# Mutating a minibinder against an Endozoicomonas signal peptide protein

The binder covers a surface of an Endozoicomonas signal peptide protein that is built from strands and their connecting loops, with exposed hydrophobic side chains bordered by charged ones. The design is an 88-residue helical minibinder with an extended N-terminal loop.

Target sequence: MLRKVLLTASILIMPAISFANGYVGQWHTVNEDTKKAESLVTIWEEGDELKGKIERILDPEARDMVCEKCEGDKKNKKLEGLTFIWGMEKEGSQYDDGKILDPTSGKIYSASMKLIEKGEKLEVRGYLGFAMLGRTQVWVKAE

Starting binder sequence: MFKPEYEIDVEAIRKAMREAEEDLEAAEEFLREVEEVERIVREDYREAVERGGSEEDLKLIARLEEVLEVLEALKEFFRRHIEKLRNQ

The two are predicted to dock like this:
Amino acid sequence: MLRKVLLTASILIMPAISFANGYVGQWHTVNEDTKKAESLVTIWEEGDELKGKIERILDPEARDMVCEKCEGDKKNKKLEGLTFIWGMEKEGSQYDDGKILDPTSGKIYSASMKLIEKGEKLEVRGYLGFAMLGRTQVWVKAE
Amino acid sequence: MFKPEYEIDVEAIRKAMREAEEDLEAAEEFLREVEEVERIVREDYREAVERGGSEEDLKLIARLEEVLEVLEALKEFFRRHIEKLRNQ
């Protein structure tokens, strides 16, 4: 009779451990010729996808530039605040099958992203077709 | 901001050629993609030529000429292969 005391199960309230997505946050784009940061980009999650916007253009003389060659609802939008990366889908440890808009030309490319150097840098690739032709940039985590 | 320096991905090309070997719909899709890429690259080439003069524009022009040569070869490959598959 005395061996069956009802044990109240301790509710182990574990905080929801949200592993930081190393892609999310702010990144500096870097001019390949001058090696200087050109812009600040914010990358965030929206559903299962990543998006990116131009948070700030660091050259004050370029700050008021607009996307003159863009089409649709992005035509003549100010580059600062422009969402120019969207649809990035997780594929293993990378993101792929997204889109990246070049605000200078108004052209849209397929996009992929990969964290490199232990997450300190972001490799961003814009590509055409079945990925046979592409352009790669390396962005630096913003402080 | 996104200064183009096109790189040719030989493995992506080989994969596409293998996928098209026995699949007419894949071959037709790859040809359409090569033709669209060619249109884009020809526009970039024209713009680089019109800017003229800088050492970086000259390097880009040379790269784009190489790319256009590869695209022409790919169009020929897929066109011949599509014709072959349609005759089976």
């Amino acid at each position: 009779m005395l061996r069956k005391v009802l044990l109240t199960a301790s509710i182990l309230i574990m905080p929801a451990i949200s592993f930081a997505n190393g892609y999310v946050g702010q990144w500096h784009t870097v001019n390949e010729d001058t090696k200087k940061a050109e812009s600040l980009v914010t990358i965030w999650e929206e559903g299962d996808e990543l998006k990116g916007k131009i948070e700030r253009i660091l050259d004050p003389e370029a700050r008021d530039m607009v996307c003159e060659k863009c089409e649709g609802d992005k035509k003549n939008k100010k580059l600062e605040g422009l969402t120019f990366i969207w649809g990035m889908e997780k594929e293993g440890s990378q993101y792929d099958d997204g889109k990246i808009l070049d605000p200078t030309s108004g052209k849209i490319y397929s996009a992929s992203m990969k964290l490199i150097e232990k997450g300190e840098k972001l490799e961003v690739r814009g590509y055409l077709g079945f990925a046979m032709l592409g352009r790669t940039q390396v962005w630096v985590k913003a402080e | 901001m996104f200064k183009p320096e096109y790189e040719i991905d030989v493995e992506a090309i080989r994969k596409a050629m293998r996928e098209a070997e026995e699949d007419l719909e894949a071959a037709e899709e790859f040809l359409r993609e090569v033709e669209e890429v060619e249109r884009i690259v020809r526009e970039d080439y024209r713009e680089a030529v019109e800017r003229g003069g800088s050492e970086e524009d000259l390097k880009l022009i040379a790269r784009l000429e190489e790319v256009l040569e590869v695209l022409e070869a790919l169009k020929e490959f897929f066109r011949r292969h599509i014709e072959k598959l349609r005759n089976q």

At the outset, binder F2 rests among target residues including I100, D102 and Q137. Binder E7 and D9 pair their backbones with target G134 and M132, while the helices cover target L128, F130, M132 and L133.

Structures and binding outcomes alike come from computation, and neither has been measured. Each variant is made from and compared with the template, meaning the best design so far.

## 1. P4Y

P4Y leaves predicted binding essentially unchanged. The proline in the binder's N-terminal loop only grazes target R135, whereas tyrosine lies against it. The added contact brings no evident benefit, and the starting design remains the template.

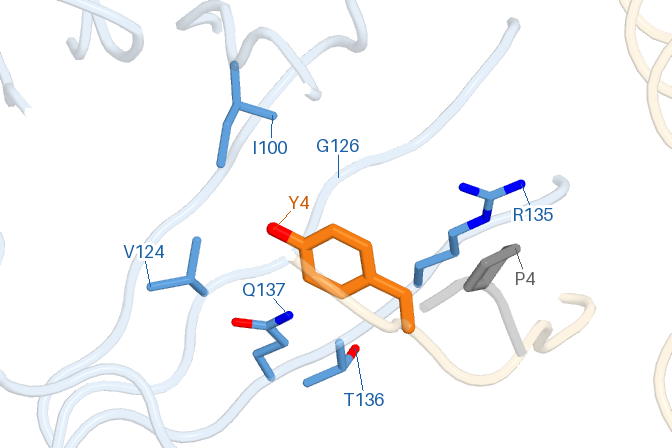
P4Y near target R135, T136 and Q137, with the old side chain in gray, the new one in orange and target residues in blue. Only one of the repeated predictions is pictured each time, with dashes for its possible hydrogen bonds; the text follows the consensus of the predictions, so the two can differ.

## 2. E5R

With E5R, computed binding stays level. The loop glutamate merely brushes target G134 and R135, while arginine leans on R135 and forms a salt bridge with target E32. Binder A12 gains contact with target A131, but binder M1 loses its backbone hydrogen bond to target Q137. These changes may cancel, and the mutation is not kept.

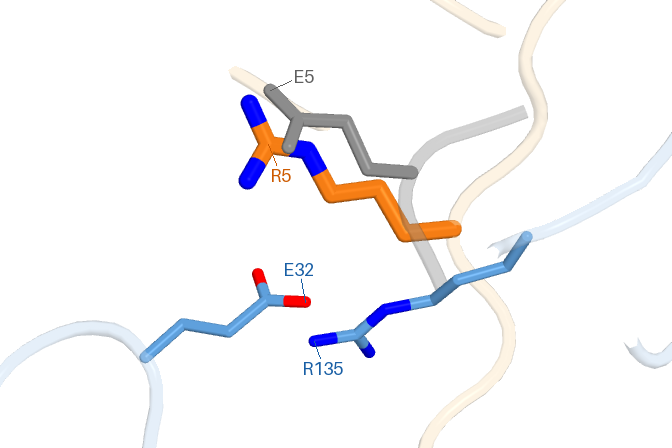
E5R beside target E32 and R135.

## 3. F2W, I8L and R42A

Together, F2W, I8L and R42A score about the same as the template. Tryptophan keeps the phenylalanine's contacts with target I100, D102 and Q137, but exchanges F84, P103 and W139 for Y109, G126 and R135. In the same loop, leucine 8 meets target L133 as isoleucine did. Position 42, in helix 2, has no lasting target contact with either side chain. The template stands.

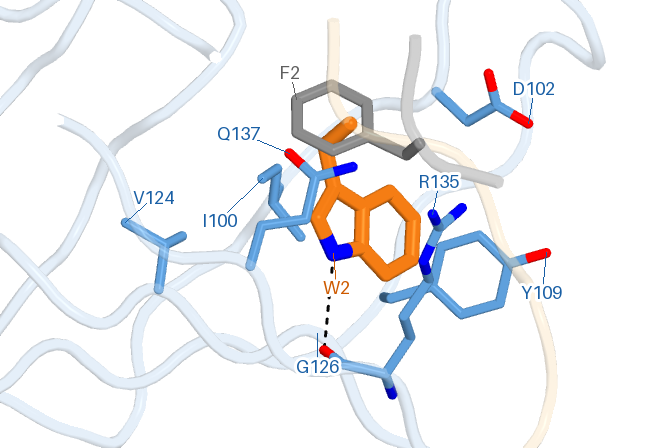
F2W among target I100, D102, Y109, G126, R135 and Q137.

## 4. F2V, E7Y and L71W

F2V, E7Y and L71W are expected to have little net effect on affinity. Valine 2 leaves most of the phenylalanine's partners and settles by target T29, V30, E38 and Q137. Tyrosine 7 preserves the backbone bond to target G134. In helix 3, tryptophan 71 covers target M132 and L133, where leucine hardly reached M132. The loop apparently has an alternative arrangement of similar merit, and none of these mutations is retained.

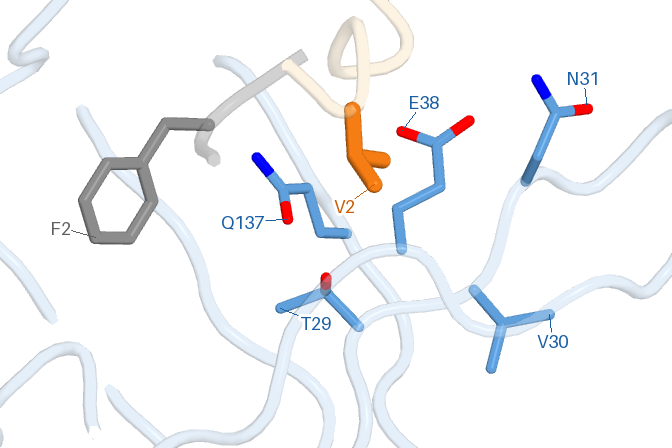
F2V near target T29, V30, E38 and Q137, with the old binder superposed on the new pose.

## 5. M1L, F2W and D44S

Combining M1L, F2W and D44S improves the modelled interface. The backbone hydrogen bond of residue 1 moves from target Q137 to E38, and the leucine rests on target I54. Tryptophan 2 again reaches target Y109 and G126, and now hydrogen-bonds to the R135 backbone, something the phenylalanine ring cannot do. Binder Y6 gains a hydrogen bond to target Y109. In helix 2, serine 44 gives up the aspartate's salt bridge with target K107.

Better anchoring of the loop is a plausible explanation, but F2W was also part of the neutral variant 3, and no single mutation can be credited. All three enter the template.

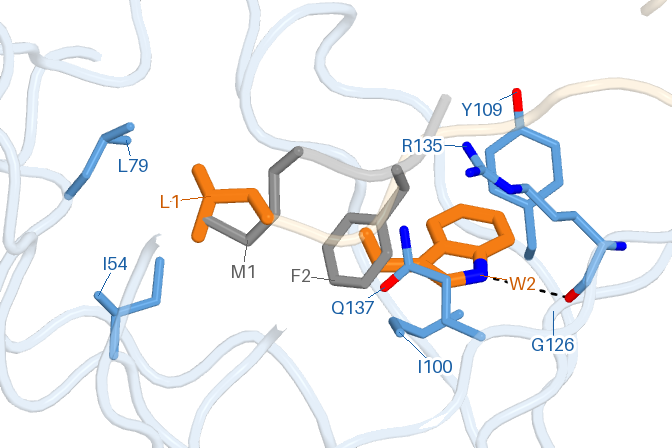
F2W and M1L with target I54, I100, Y109, G126, R135 and Q137.

## 6. I13R

I13R sharply reduces predicted binding. Isoleucine 13, in helix 1, sits against target M132. The arginine variant yields no reliable pose, so its contacts cannot be described. A long, charged side chain is probably ill suited to this hydrophobic spot, and isoleucine stays.

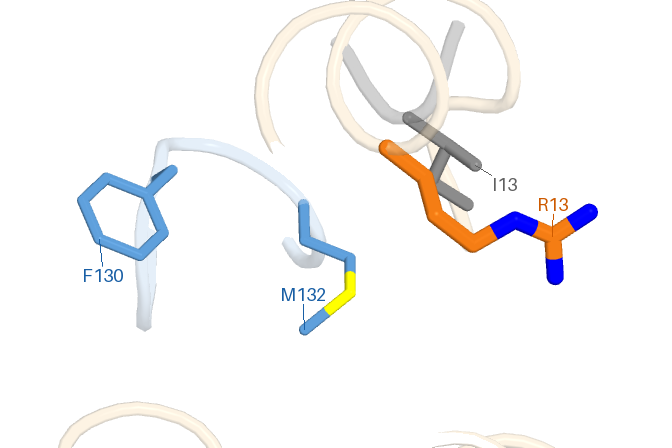
I13R near target F130 and M132.

## 7. F30Y

After F30Y, the modelled interface is no better or worse. Either ring at this helix 2 position lies against target F130, so the added hydroxyl seems tolerated. Binder E43 gains contact with target K107, while binder A12 and E33 lose packing on target A131 and F130, respectively. The template keeps phenylalanine.

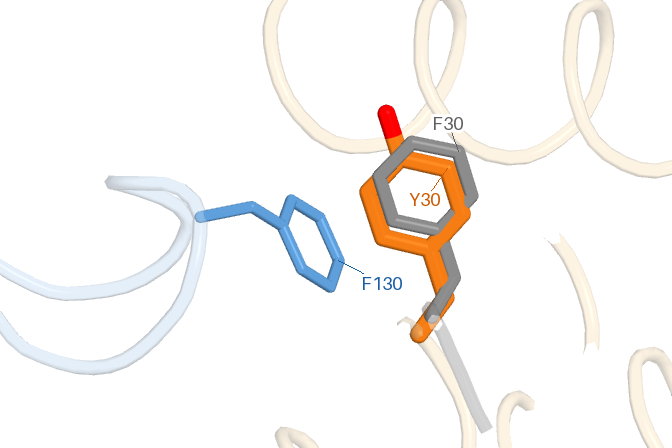
F30Y against target F130.

## 8. I8L, A12I and R14E

The variant carrying I8L, A12I and R14E is inferior by the score. Leucine 8 still meets target L133. In helix 1, isoleucine 12 extends the alanine's contact with target A131 to F130 and M132, while position 14 remains without a stable partner. Elsewhere, binder W2 loses its hydrogen bond to target R135, and binder V34 its contact with target F130. Extra bulk at position 12 may disturb the fit, although the charge reversal at 14 could also matter. The set is discarded.

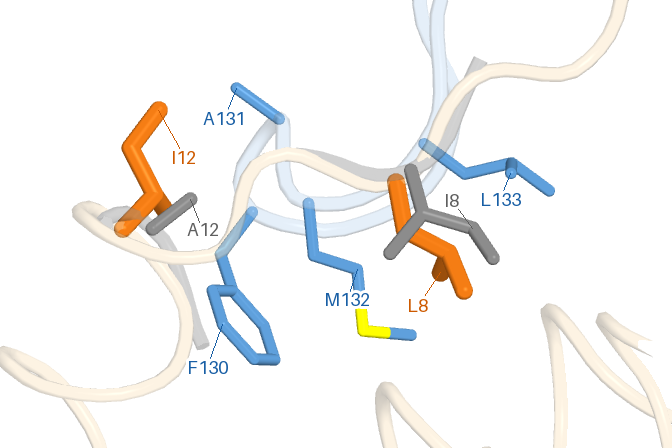
A12I and I8L alongside target F130, A131, M132 and L133.

## 9. E33Q

E33Q makes no appreciable difference to computed binding. The helix 2 glutamate lies on target F130; glutamine also reaches G129 and donates a hydrogen bond to the F130 backbone. Meanwhile, binder W2 loses its bond to the target R135 backbone. A negative charge seems unnecessary here, but removing it brings no gain, so glutamate remains.

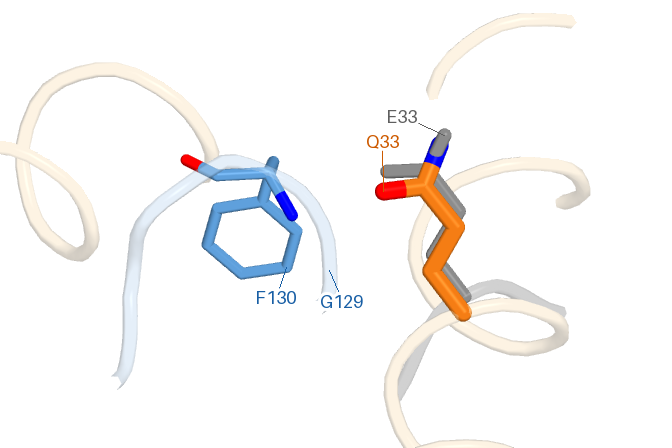
E33Q beside target G129 and F130.

## 10. E5K

E5K is expected to enhance affinity. In the template, glutamate 5 forms a salt bridge with target R135. Lysine still lies along R135, despite their like charges, and pairs with target E32 instead. Binder W2 loses contact with target Q137.

The new charge pair may help, yet arginine formed it in variant 2 without benefit. The difference could lie in the side chain or in the altered template, and the contacts do not settle which. E5K is carried forward.

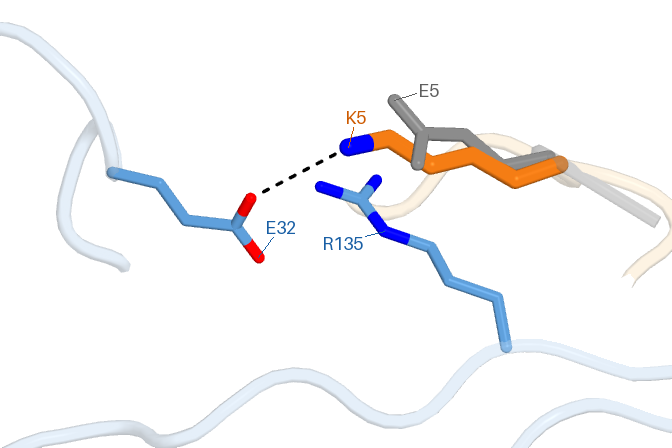
E5K with target E32 and R135.

## 11. E7M, F30L and S44A

When E7M, F30L and S44A are introduced, computed binding goes down. Methionine 7 maintains the backbone pairing with target G134, leucine 30 still touches target F130, and alanine 44 loses the serine's faint contact with target K107. Losing an aromatic partner for F130 might be costly, but the contacts change too little to identify a cause. The template is retained.

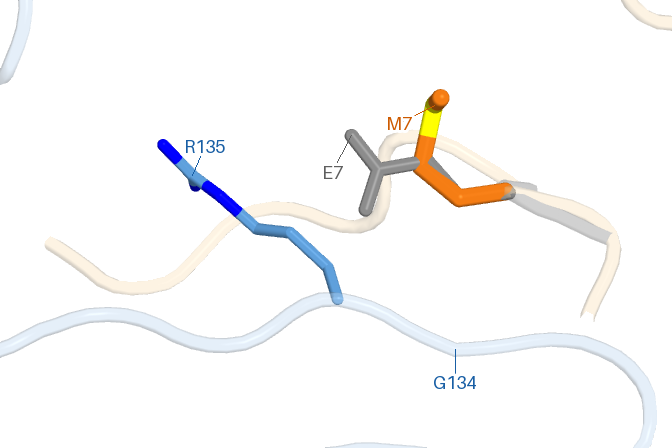
E7M next to target G134 and R135.

## 12. P4S, V34I and L71K

With P4S, V34I and L71K, the modelled interface deteriorates markedly. Proline 4, which in this template rests on target D102 and Y109, gives way to a serine that only skims R135, T136 and Q137. Isoleucine 34 keeps the valine's contact with target F130 but not with M132, and lysine 71 loses the leucine's light touch on M132. Binder W2 also parts from target Y109. Both the loop and the helices appear to fit less well, so the cause cannot be isolated, and the variant is set aside.

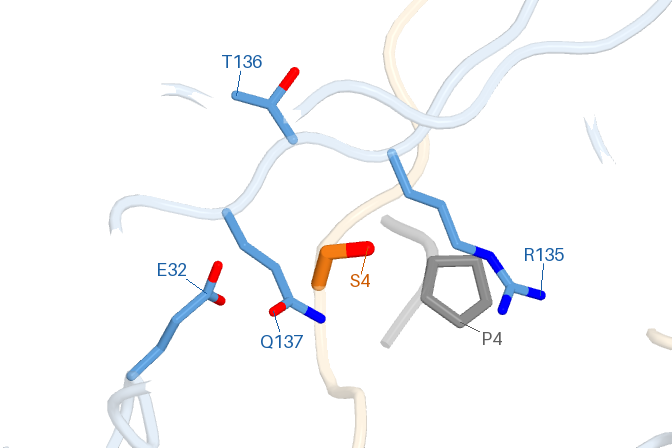
P4S near target R135, T136 and Q137, with the old binder superposed on the new pose.

## 13. P4M

P4M greatly improves predicted binding. Proline contacts target D102 and Y109; methionine packs against Y109 and G134 and forms a backbone hydrogen bond to D102. Its neighbors gain as well: binder W2 regains target Q137, binder K3 meets target D102, and binder E7 meets target R135.

Unlike proline, methionine has a backbone NH to donate, and its flexible hydrophobic side chain can follow the surface. The NH alone is unlikely to suffice, since tyrosine also has one and gave no gain, albeit in the starting design. P4M joins the template.

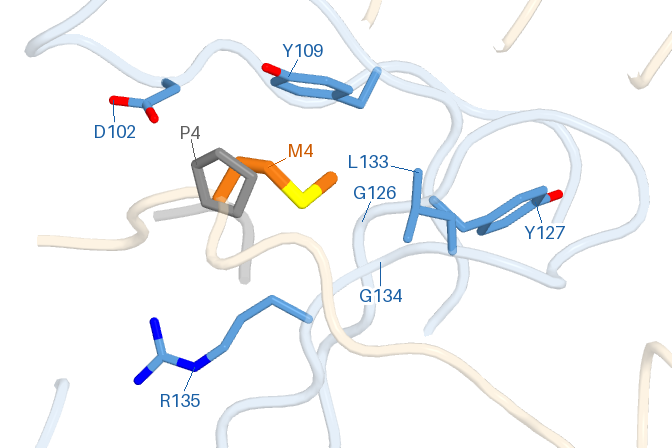
P4M among target D102, Y109, G126, L133 and G134.

## 14. L1Y, M4V and Y6V

L1Y, M4V and Y6V together are expected to reduce affinity substantially. Tyrosine 1 lies on target P103, abandoning the leucine's contacts with I54 and E38. Valine 4 scarcely reaches target R135 and keeps none of the methionine's interactions. Valine 6 retains target L133 but has no hydroxyl to bond with Y109. Binder W2 loses Y109 too, which suggests that these loop residues support one another. None of the mutations is adopted.

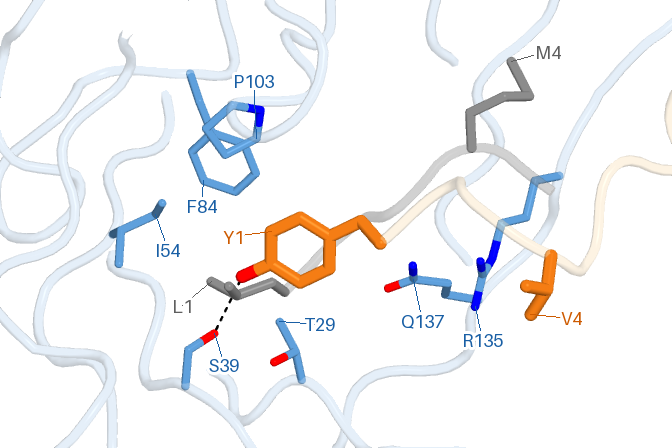
L1Y and M4V near target I54, P103, R135 and Q137, with the old binder superposed on the new pose.

## 15. M4S, K5N and E7Y

For M4S, K5N and E7Y, computed binding goes down steeply. Serine 4 holds no persistent target contact. Asparagine 5 hydrogen-bonds to target E32 instead of lying along R135, and tyrosine 7 keeps the backbone bond to target G134. Binder W2 again loses target Y109 and its bond to R135. The resemblance to variants 12 and 14 implicates a small residue at position 4, although that change is never tested alone. The template is unaltered.

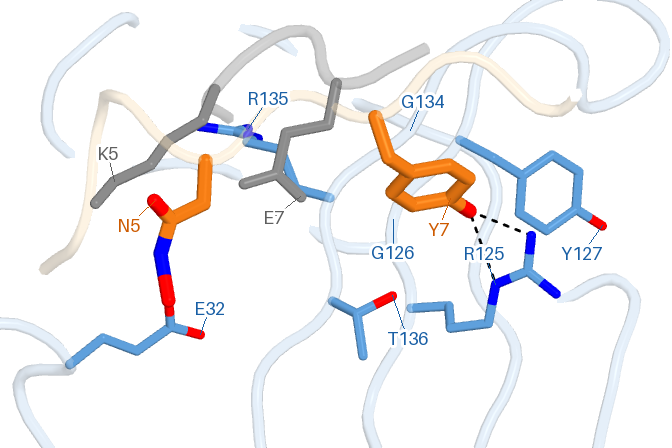
E7Y and K5N with target E32, R125, G134, R135 and T136.

## 16. E7R, A12L and S44P

The combination of E7R, A12L and S44P is far inferior by the score. In the template, binder E7 contacts target G134 and R135, A12 lightly touches target F130, A131 and M132, and S44 grazes target K107. No dependable pose emerges for the variant. Arginine might repel R135, leucine might crowd the interface, and proline might distort helix 2, but these possibilities cannot be separated. All three mutations are dropped.

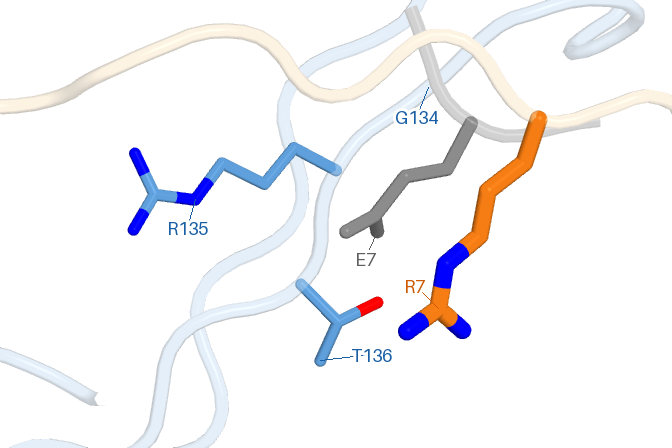
E7R near target G134, R135 and T136.

## 17. W2S

W2S causes a large reduction in predicted binding. Tryptophan spans target I100, D102, Y109, G126, R135 and Q137, whereas serine finds no stable partner. Binder K3 and M4 also lose their hold on target D102, suggesting that the indole anchors this stretch of the loop. Tryptophan is kept.

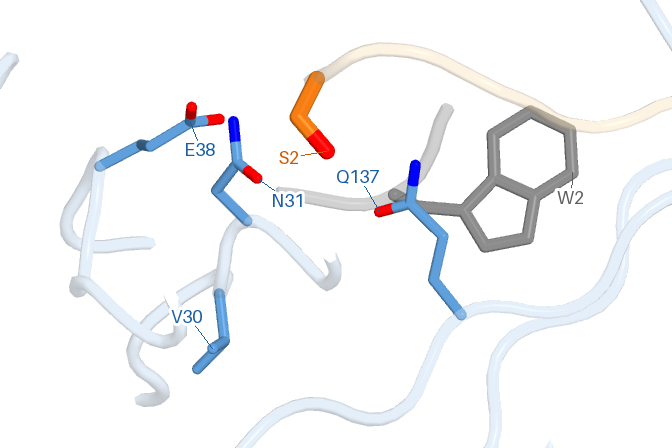
W2S near target V30, N31, E38 and Q137, with the old binder superposed on the new pose.

## The best design and what the target favors

Variant 13, carrying M1L, F2W, P4M, E5K and D44S, is the best design overall. Its interface is modelled with confidence, and its predicted binding is greatly improved over the start.

Final binder sequence: LWKMKYEIDVEAIRKAMREAEEDLEAAEEFLREVEEVERIVRESYREAVERGGSEEDLKLIARLEEVLEVLEALKEFFRRHIEKLRNQ

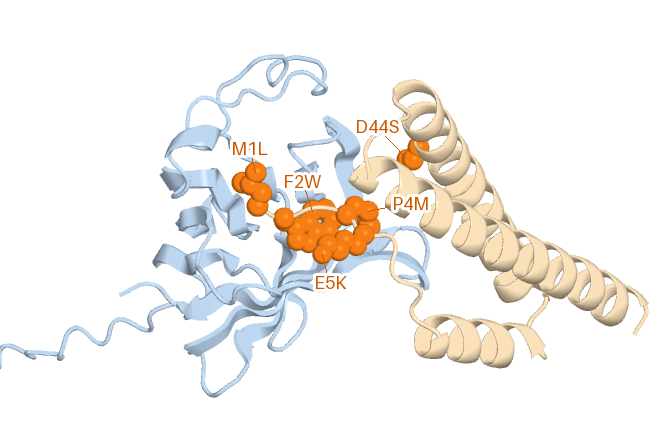
The whole final complex, with the target in pale blue, the binder in pale orange and side chains that differ from the start as orange spheres.

The predictions favor an extended binder loop anchored around target D102, Y109 and R135. In this arrangement, position 2 calls for a large aromatic residue such as tryptophan, and position 4 for the long, flexible methionine. Lysine is favored at 5, though its salt bridge with target E32 does not persist in the final model. Binder L1 on target I54, Y6 bonded to target Y109, and backbone pairing at positions 7 and 9 complete the loop's hold.

On the helices, the models favor hydrophobic cover for target L128, F130, M132 and L133, supplied chiefly by binder I13, F30, V34, V37, I40, V67 and L71. Tyrosine is tolerated at 30 and glutamine at 33. The salt bridge from position 44 appears dispensable, and binder E47 pairs with target K107 in the final model.

The clearest changes to avoid are serine at position 2 and arginine at 13. Small residues at 4, bulky ones at 12 and proline at 44 also accompany poorer predicted binding, although only in combination with other mutations.